Side-chain replacements in a minibinder against a Gemmatimonadota protein

The target is a ribosomal protein eL8/eL30/eS12/Gadd45 domain-containing protein from unclassified Gemmatimonadota.

Target sequence: MTDAVTRLLGLGLRARRVVLGVAGVRARLQRGRLACVVLAADASPRTRDKVERLALARGVPVVRGPAAERLGAGLGRAAVQAVGVADAGLARGLVASSGG

Starting binder sequence: HEEEEEEEEEEEEAKFGALFWIAFQINDALPTKNKEKLEKAIKKLEKFLSKKQSKKLKKIFKNLDLNDEKSLEKAGEKLMEFMEKVFEEEMEQ

Modelled complex:
């Protein structure tokens, strides 16, 4: 995930179209209000399993992000393991950039 | 590559999504140094901007030197700062 993509996630956060954290992401997935999920490259197997299973059940793509510390730093935060993206255009760009 | 019909993506109530997608397109075009691709993406963005915002956008790219990596980096940074202000203005109405 490039620096430009991380900057766009930051824009999404400022526009309130992004939710941070595993708990928030899982809650938003239950309500069907996410267009994609970004998971940190070093997310624990337990975290990855919980998020990916729920995302699959809801038809929400999961995008591989950088390590949690890098993802958090790009968003002005400590380490972040999961980011939920509610905006369809932002999600489209993130999915396209991941190369599938 | 999926070929989707563009008519649904022209829904004006989805302005934020269009802005994000076009920002991705501009960022993808900058490293290619493809002037035509970059100008096309900038024109798409201008469709969603006020006259004042459009003037600011053009100023960012006015002195762009496609042969200077520092010029490309600065343009990209200025674009992201510009987009942040556009999003803030849209949220405030």
């Amino acid at each position: 995930m490039t620096d430009a993509v991380t900057r766009l996630l930051g824009l999404g956060l400022r526009a309130r179209r992004v939710v941070l954290g595993v708990a928030g992401v899982r809650a938003r997935l239950q309500r069907g209000r996410l267009a994609c999920v970004v998971l940190a490259a070093d997310a624990s197997p337990r975290t990855r399993d919980k998020v990916e299973r729920l995302a699959l059940a809801r038809g929400v793509p999961v995008v591989r992000g950088p390590a949690a510390e890098r993802l958090g730093a790009g968003l002005g935060r400590a380490a972040v393991q999961a980011v939920g993206v509610a905006d369809a255009g932002l999600a489209r760009g993130l999915v396209a950039s991941s190369g599938g | 590559h999926e070929e989707e019909e563009e008519e649904e993506e022209e829904e004006e109530e989805a302005k934020f999504g269009a802005l994000f997608w076009i920002a991705f397109q501009i960022n993808d075009a900058l490293p290619t140094k493809n002037k035509e691709k970059l100008e096309k993406a900038i024109k798409k963005l201008e469709k969603f901007l006020s006259k004042k915002q459009s003037k600011k956008l053009k100023k960012i790219f006015k002195n762009l030197d496609l042969n200077d990596e520092k010029s490309l980096e600065k343009a990209g940074e200025k674009l992201m700062e510009f987009m942040e202000k556009v999003f803030e203005e849209e949220m405030e109405q």

All structures and binding outcomes described here are computed predictions, not measurements.

1. What does M83A do, given that the binder's Met83, in helix 4, has no lasting contact with the target? It is predicted to be harmful, so the starting sequence remains the working design. The variant cannot be placed on the target with confidence. Contacts do not explain this, though methionine may support the binder's own fold.

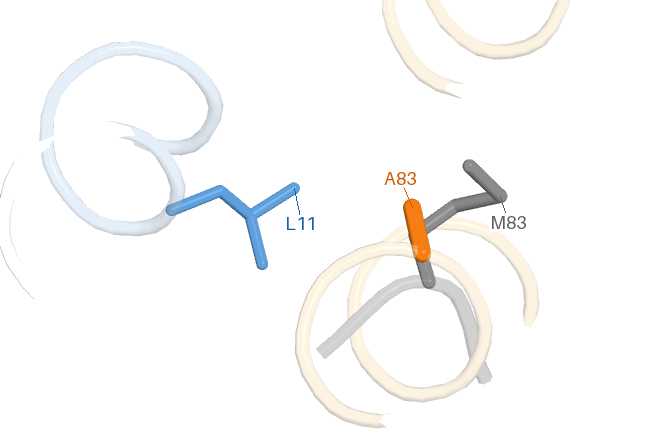
M83A is overlaid on the earlier pose near target Leu11, with the old side chain gray, the new one orange and the target residue blue. Here and below, any dashes link polar atoms that lie close in one sampled model; a bond that most other predictions lack is treated as absent in the text.

2. Can M91Q stand in for the helix 4 methionine that rests against target Arg14 and Ala15? Predicted binding is weaker, and no reliable binding arrangement emerges. Glutamine is similar in length, but its polar amide probably suits alanine's methyl group and arginine's hydrocarbon stem less well.

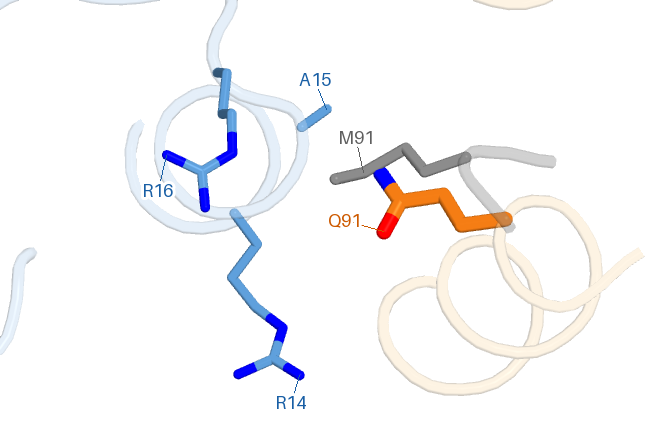
M91Q is shown with target Arg14, Ala15 and Arg16.

3. How does F20V fare in helix 1, where the binder's Phe20 lies against target Leu11, Asp87 and Leu90? The variant ranks lower, and its position on the target is uncertain. Valine is still hydrophobic, but probably too short to cover the surface that the ring reaches.

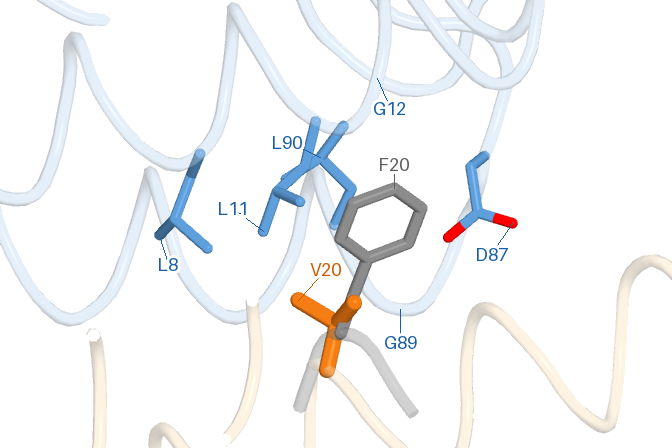
F20V appears among target Leu8, Leu11, Gly12, Asp87, Gly89 and Leu90.

4. What if E84K reverses the charge of a helix 4 glutamate that touches target Leu11? This is predicted to impair binding, and it yields no dependable complex. The target helix carrying Leu11 also bears Arg7 and Arg14, which may repel a lysine.

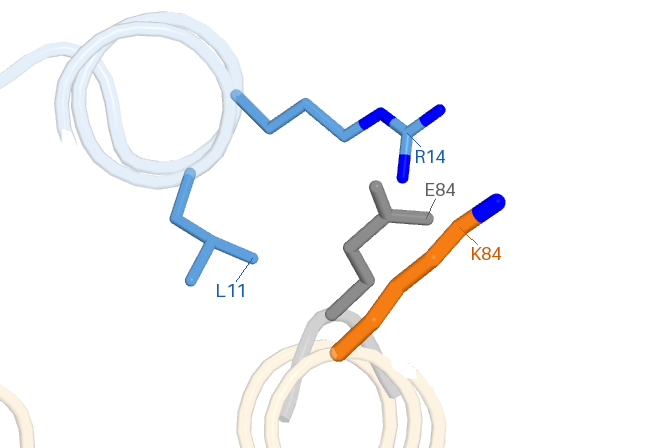
E84K is shown beside target Leu11 and Arg14.

5. Does E81N matter, when the binder's Glu81 in helix 4 makes no consistent target contact? Predicted binding is much stronger, and this variant becomes the working design. Asn81 forms a hydrogen bond to target Arg7. Elsewhere on the binder, Glu77 gains a salt bridge to that arginine, and Glu88 now nestles against target Arg14. A neutral amide among so many glutamates may ease repulsion and help organize the polar contacts around Arg7.

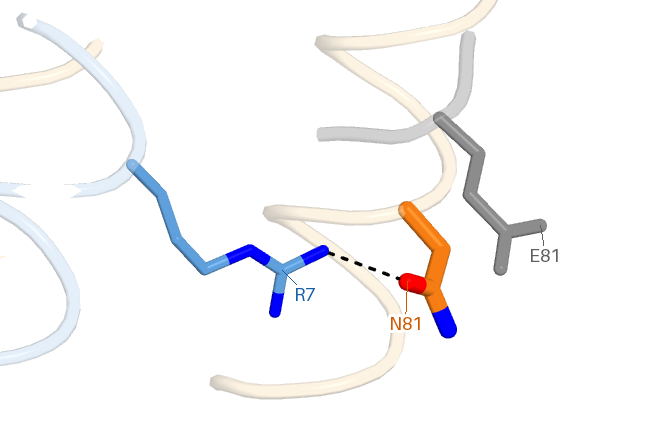
E81N is shown with target Arg7.

6. What comes of E88D, which shortens the helix 4 glutamate that both leans on target Arg14 and forms a salt bridge with it? The replacement is predicted to be harmless but brings no gain, so Glu88 stays. Asp88 keeps the salt bridge without the packing, suggesting that charge matters more here than length.

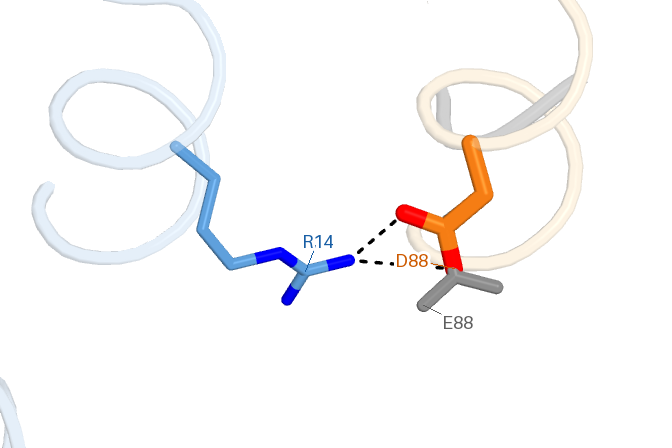
E88D appears next to target Arg14.

7. Is there room for F87W in helix 4, where the binder's Phe87 meets target Leu11? The variant ranks far lower than the working design, with no trustworthy placement on the target. Tryptophan's larger double ring may not fit the space beside the leucine.

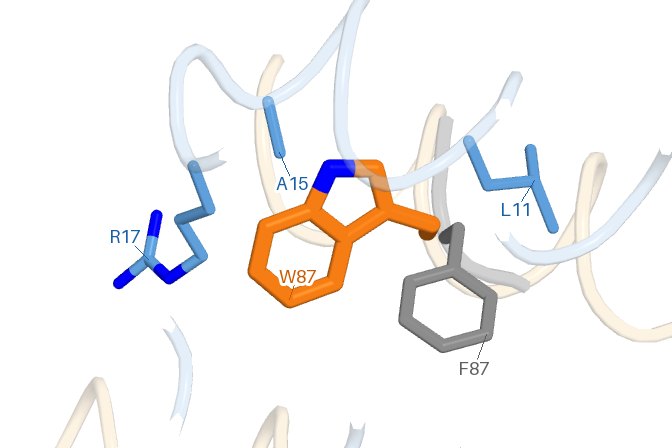
F87W is overlaid on the earlier pose with target Leu11, Ala15 and Arg17.

8. How about F20Y, which adds a hydroxyl to the binder ring that now touches target Leu8, Leu11, Gly12, Asp87 and Leu90? Predicted affinity is much lower, and the bound arrangement becomes uncertain. Burying a hydroxyl among leucines is probably costly. Together with the valine result, this suggests a site matched to phenylalanine in both size and nonpolar character.

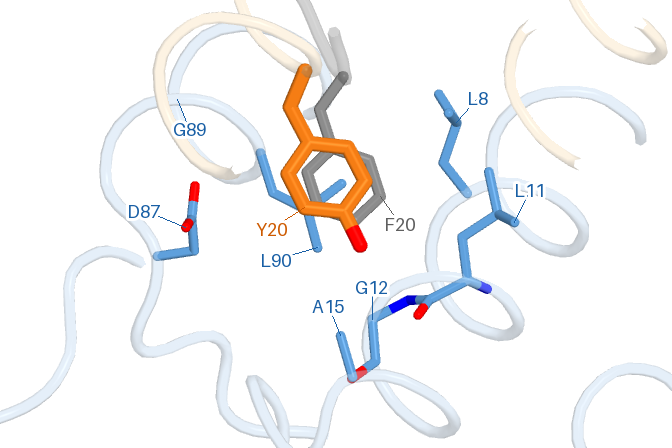
F20Y is shown amid target Leu8, Leu11, Gly12, Ala15, Asp87, Gly89 and Leu90.

9. What is the effect of W21Y on the helix 1 tryptophan that covers target Arg92, Gly93 and Ala96? Predicted binding is weaker. Tyr21 still meets target Arg92 and Gly93 and picks up Gly89, but it loses Ala96. The broader tryptophan ring probably spans this stretch of helix better.

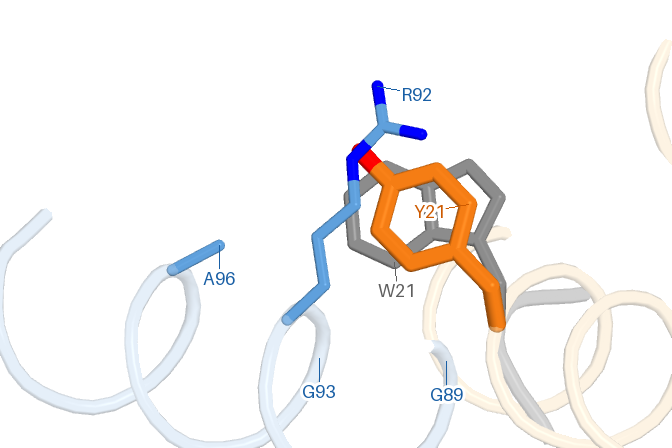
W21Y appears with target Gly89, Arg92, Gly93 and Ala96.

10. What happens when E84A trims the binder's Glu84, which in the working design forms a salt bridge with target Arg7 as well as touching Leu11? The replacement is predicted to be very harmful, leaving no convincing complex. Alanine favors helices, but it cannot pair with arginine and offers the leucine little surface, which likely accounts for the loss.

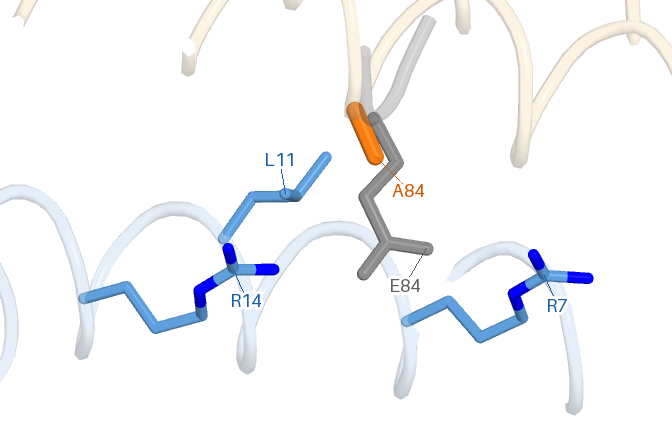
E84A is overlaid on the earlier pose with target Arg7, Leu11 and Arg14.

11. Does P31E make a difference in helix 1, where the binder's Pro31 has no regular contact with the target? The variant ranks about the same, and the working design keeps proline. Glu31 finds no steady partner either, so this position seems to contribute little to the interface.

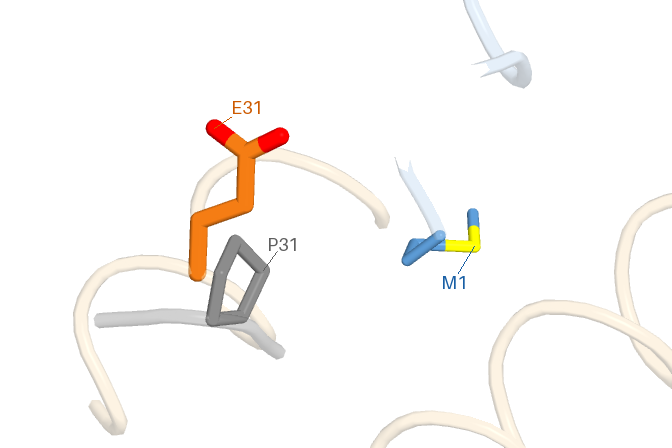
P31E is shown with target Met1.

12. How does F24Y suit the helix 1 position where the binder's Phe24 sits among target Val5, Leu8, Leu90, Gly93 and Leu94? It is predicted to impair binding severely, and the variant has no well-defined place on the target. This pocket is lined with nonpolar residues, which probably cannot compensate for stripping water from a hydroxyl.

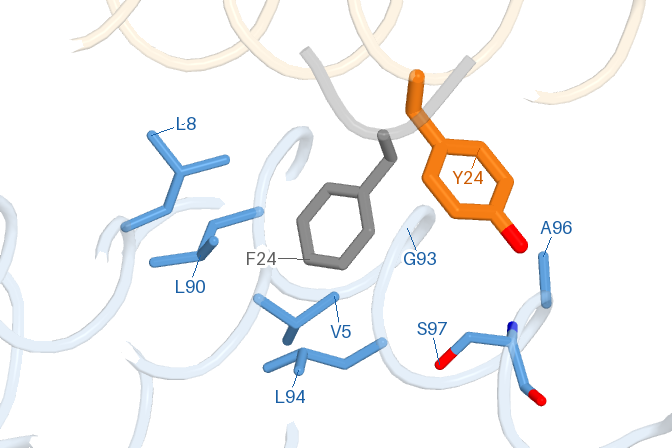
F24Y appears among target Val5, Leu8, Leu90, Gly93, Leu94, Ala96 and Ser97.

13. And F24R, which puts arginine where the binder's phenylalanine touches that same valine, glycine and leucine lining? Predicted affinity is far lower, with no reliable bound structure to inspect. A flexible, charged side chain would be expected both to lose the ring's packing and to resist burial.

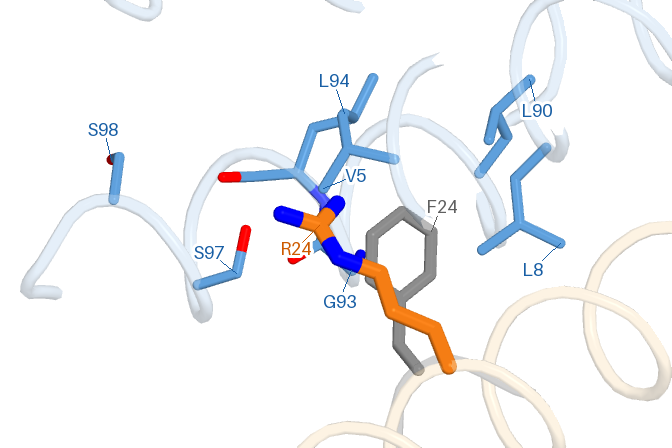
F24R is overlaid on the earlier pose with target Val5, Leu8, Leu90, Gly93 and Leu94.

14. What does M91R do to the binder's Met91 contact with target Arg14 and Ala15? The variant ranks far lower and cannot be positioned with any certainty. Repulsion from target Arg14 may contribute. Since glutamine is also predicted to be harmful, the broader preference seems to be for a nonpolar side chain.

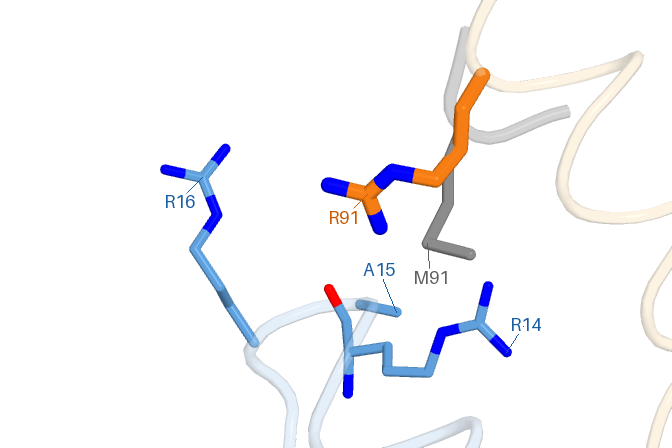
M91R is overlaid on the earlier pose with target Arg14, Ala15 and Arg16.

15. Can F24W offer a larger ring to target Val5, Leu8, Leu90, Gly93 and Leu94, the residues around the binder's Phe24? Predicted binding is much weaker. Trp24 touches all of them and adds a hydrogen bond to the backbone of target Leu90, but the binder's Ala23 loses contact with target Leu8. The extra bulk may hold helix 1 away from the surface, at a cost that the new hydrogen bond does not repay.

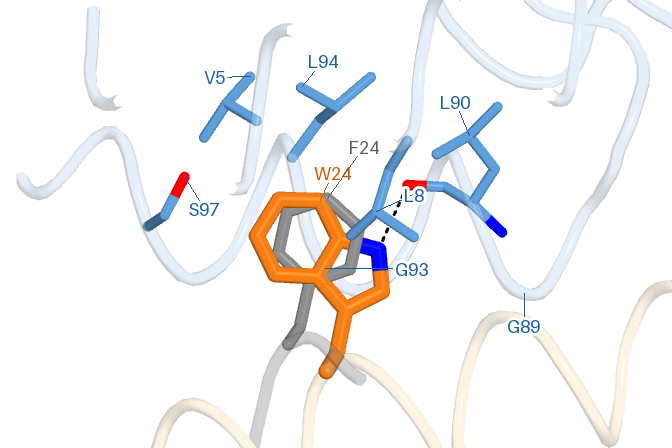
F24W is shown with target Val5, Leu8, Gly89, Leu90, Gly93, Leu94 and Ser97.

16. Would an amide serve in E84N, replacing the binder glutamate that pairs with target Arg7 and rests on Leu11? It is predicted to be very harmful, and no credible placement results. Asparagine can form hydrogen bonds, but it is shorter and uncharged. With lysine and alanine also ranking lower, the position appears to need glutamate's negative charge, and perhaps its reach.

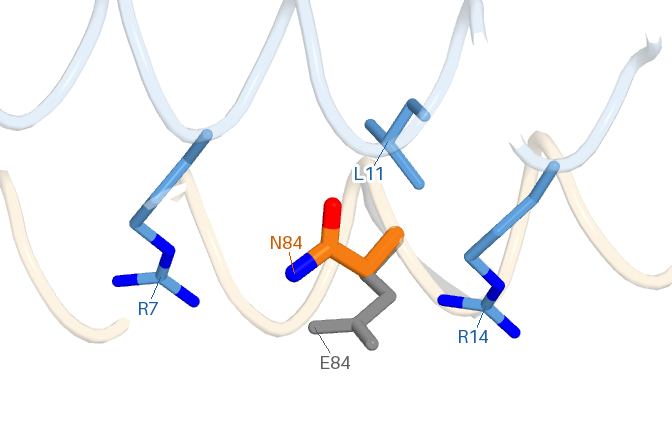
E84N is overlaid on the earlier pose with target Arg7, Leu11 and Arg14.

17. What follows when G17S adds a side chain to the helix 1 glycine that only grazes target Asp87 and Gly89? The replacement is predicted to improve binding and joins the working design. Ser17 forms a hydrogen bond to the backbone of target Gly89, and the binder's Phe20 now reaches that glycine too. Serine seems small enough to fit the gap while anchoring it, and replacing a flexible glycine may also steady the helix.

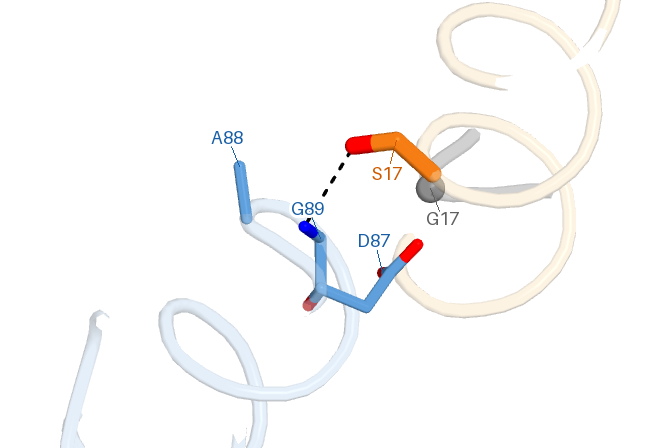
G17S appears beside target Asp87, Ala88 and Gly89.

The best design overall carries E81N and G17S. It ranks far higher than the starting binder, and its interface is predicted with confidence.

Final binder sequence: HEEEEEEEEEEEEAKFSALFWIAFQINDALPTKNKEKLEKAIKKLEKFLSKKQSKKLKKIFKNLDLNDEKSLEKAGEKLMNFMEKVFEEEMEQ

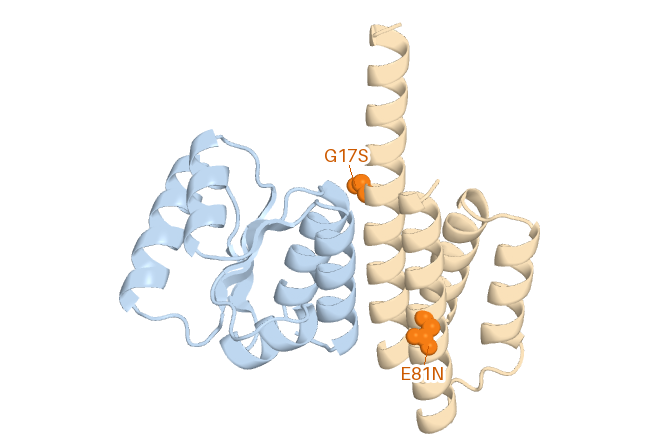
The final complex is shown with the target pale blue, the binder pale orange and the side chains from G17S and E81N as orange spheres.

What does this target want from a binder? The predictions favor closely fitted nonpolar side chains, bordered by partners for the target's arginines. On binder helix 1, that means phenylalanines at positions 20 and 24 against the target's leucines, tryptophan at 21 across target Arg92, Gly93 and Ala96, and a small hydrogen-bonding serine at 17. On helix 4, they favor Phe87 against target Leu11, Met91 against target Arg14 and Ala15, and keeping Met83 despite its lack of steady contact.

Target Arg7 is best served by the binder's neutral Asn81 and acidic Glu84, joined by Glu77, which no variant tests. Target Arg14 accepts either glutamate or aspartate at binder position 88. The predictions argue against resizing the binder's interface rings, adding polar groups at 20, 24 or 91, and removing or reversing the charge at 84.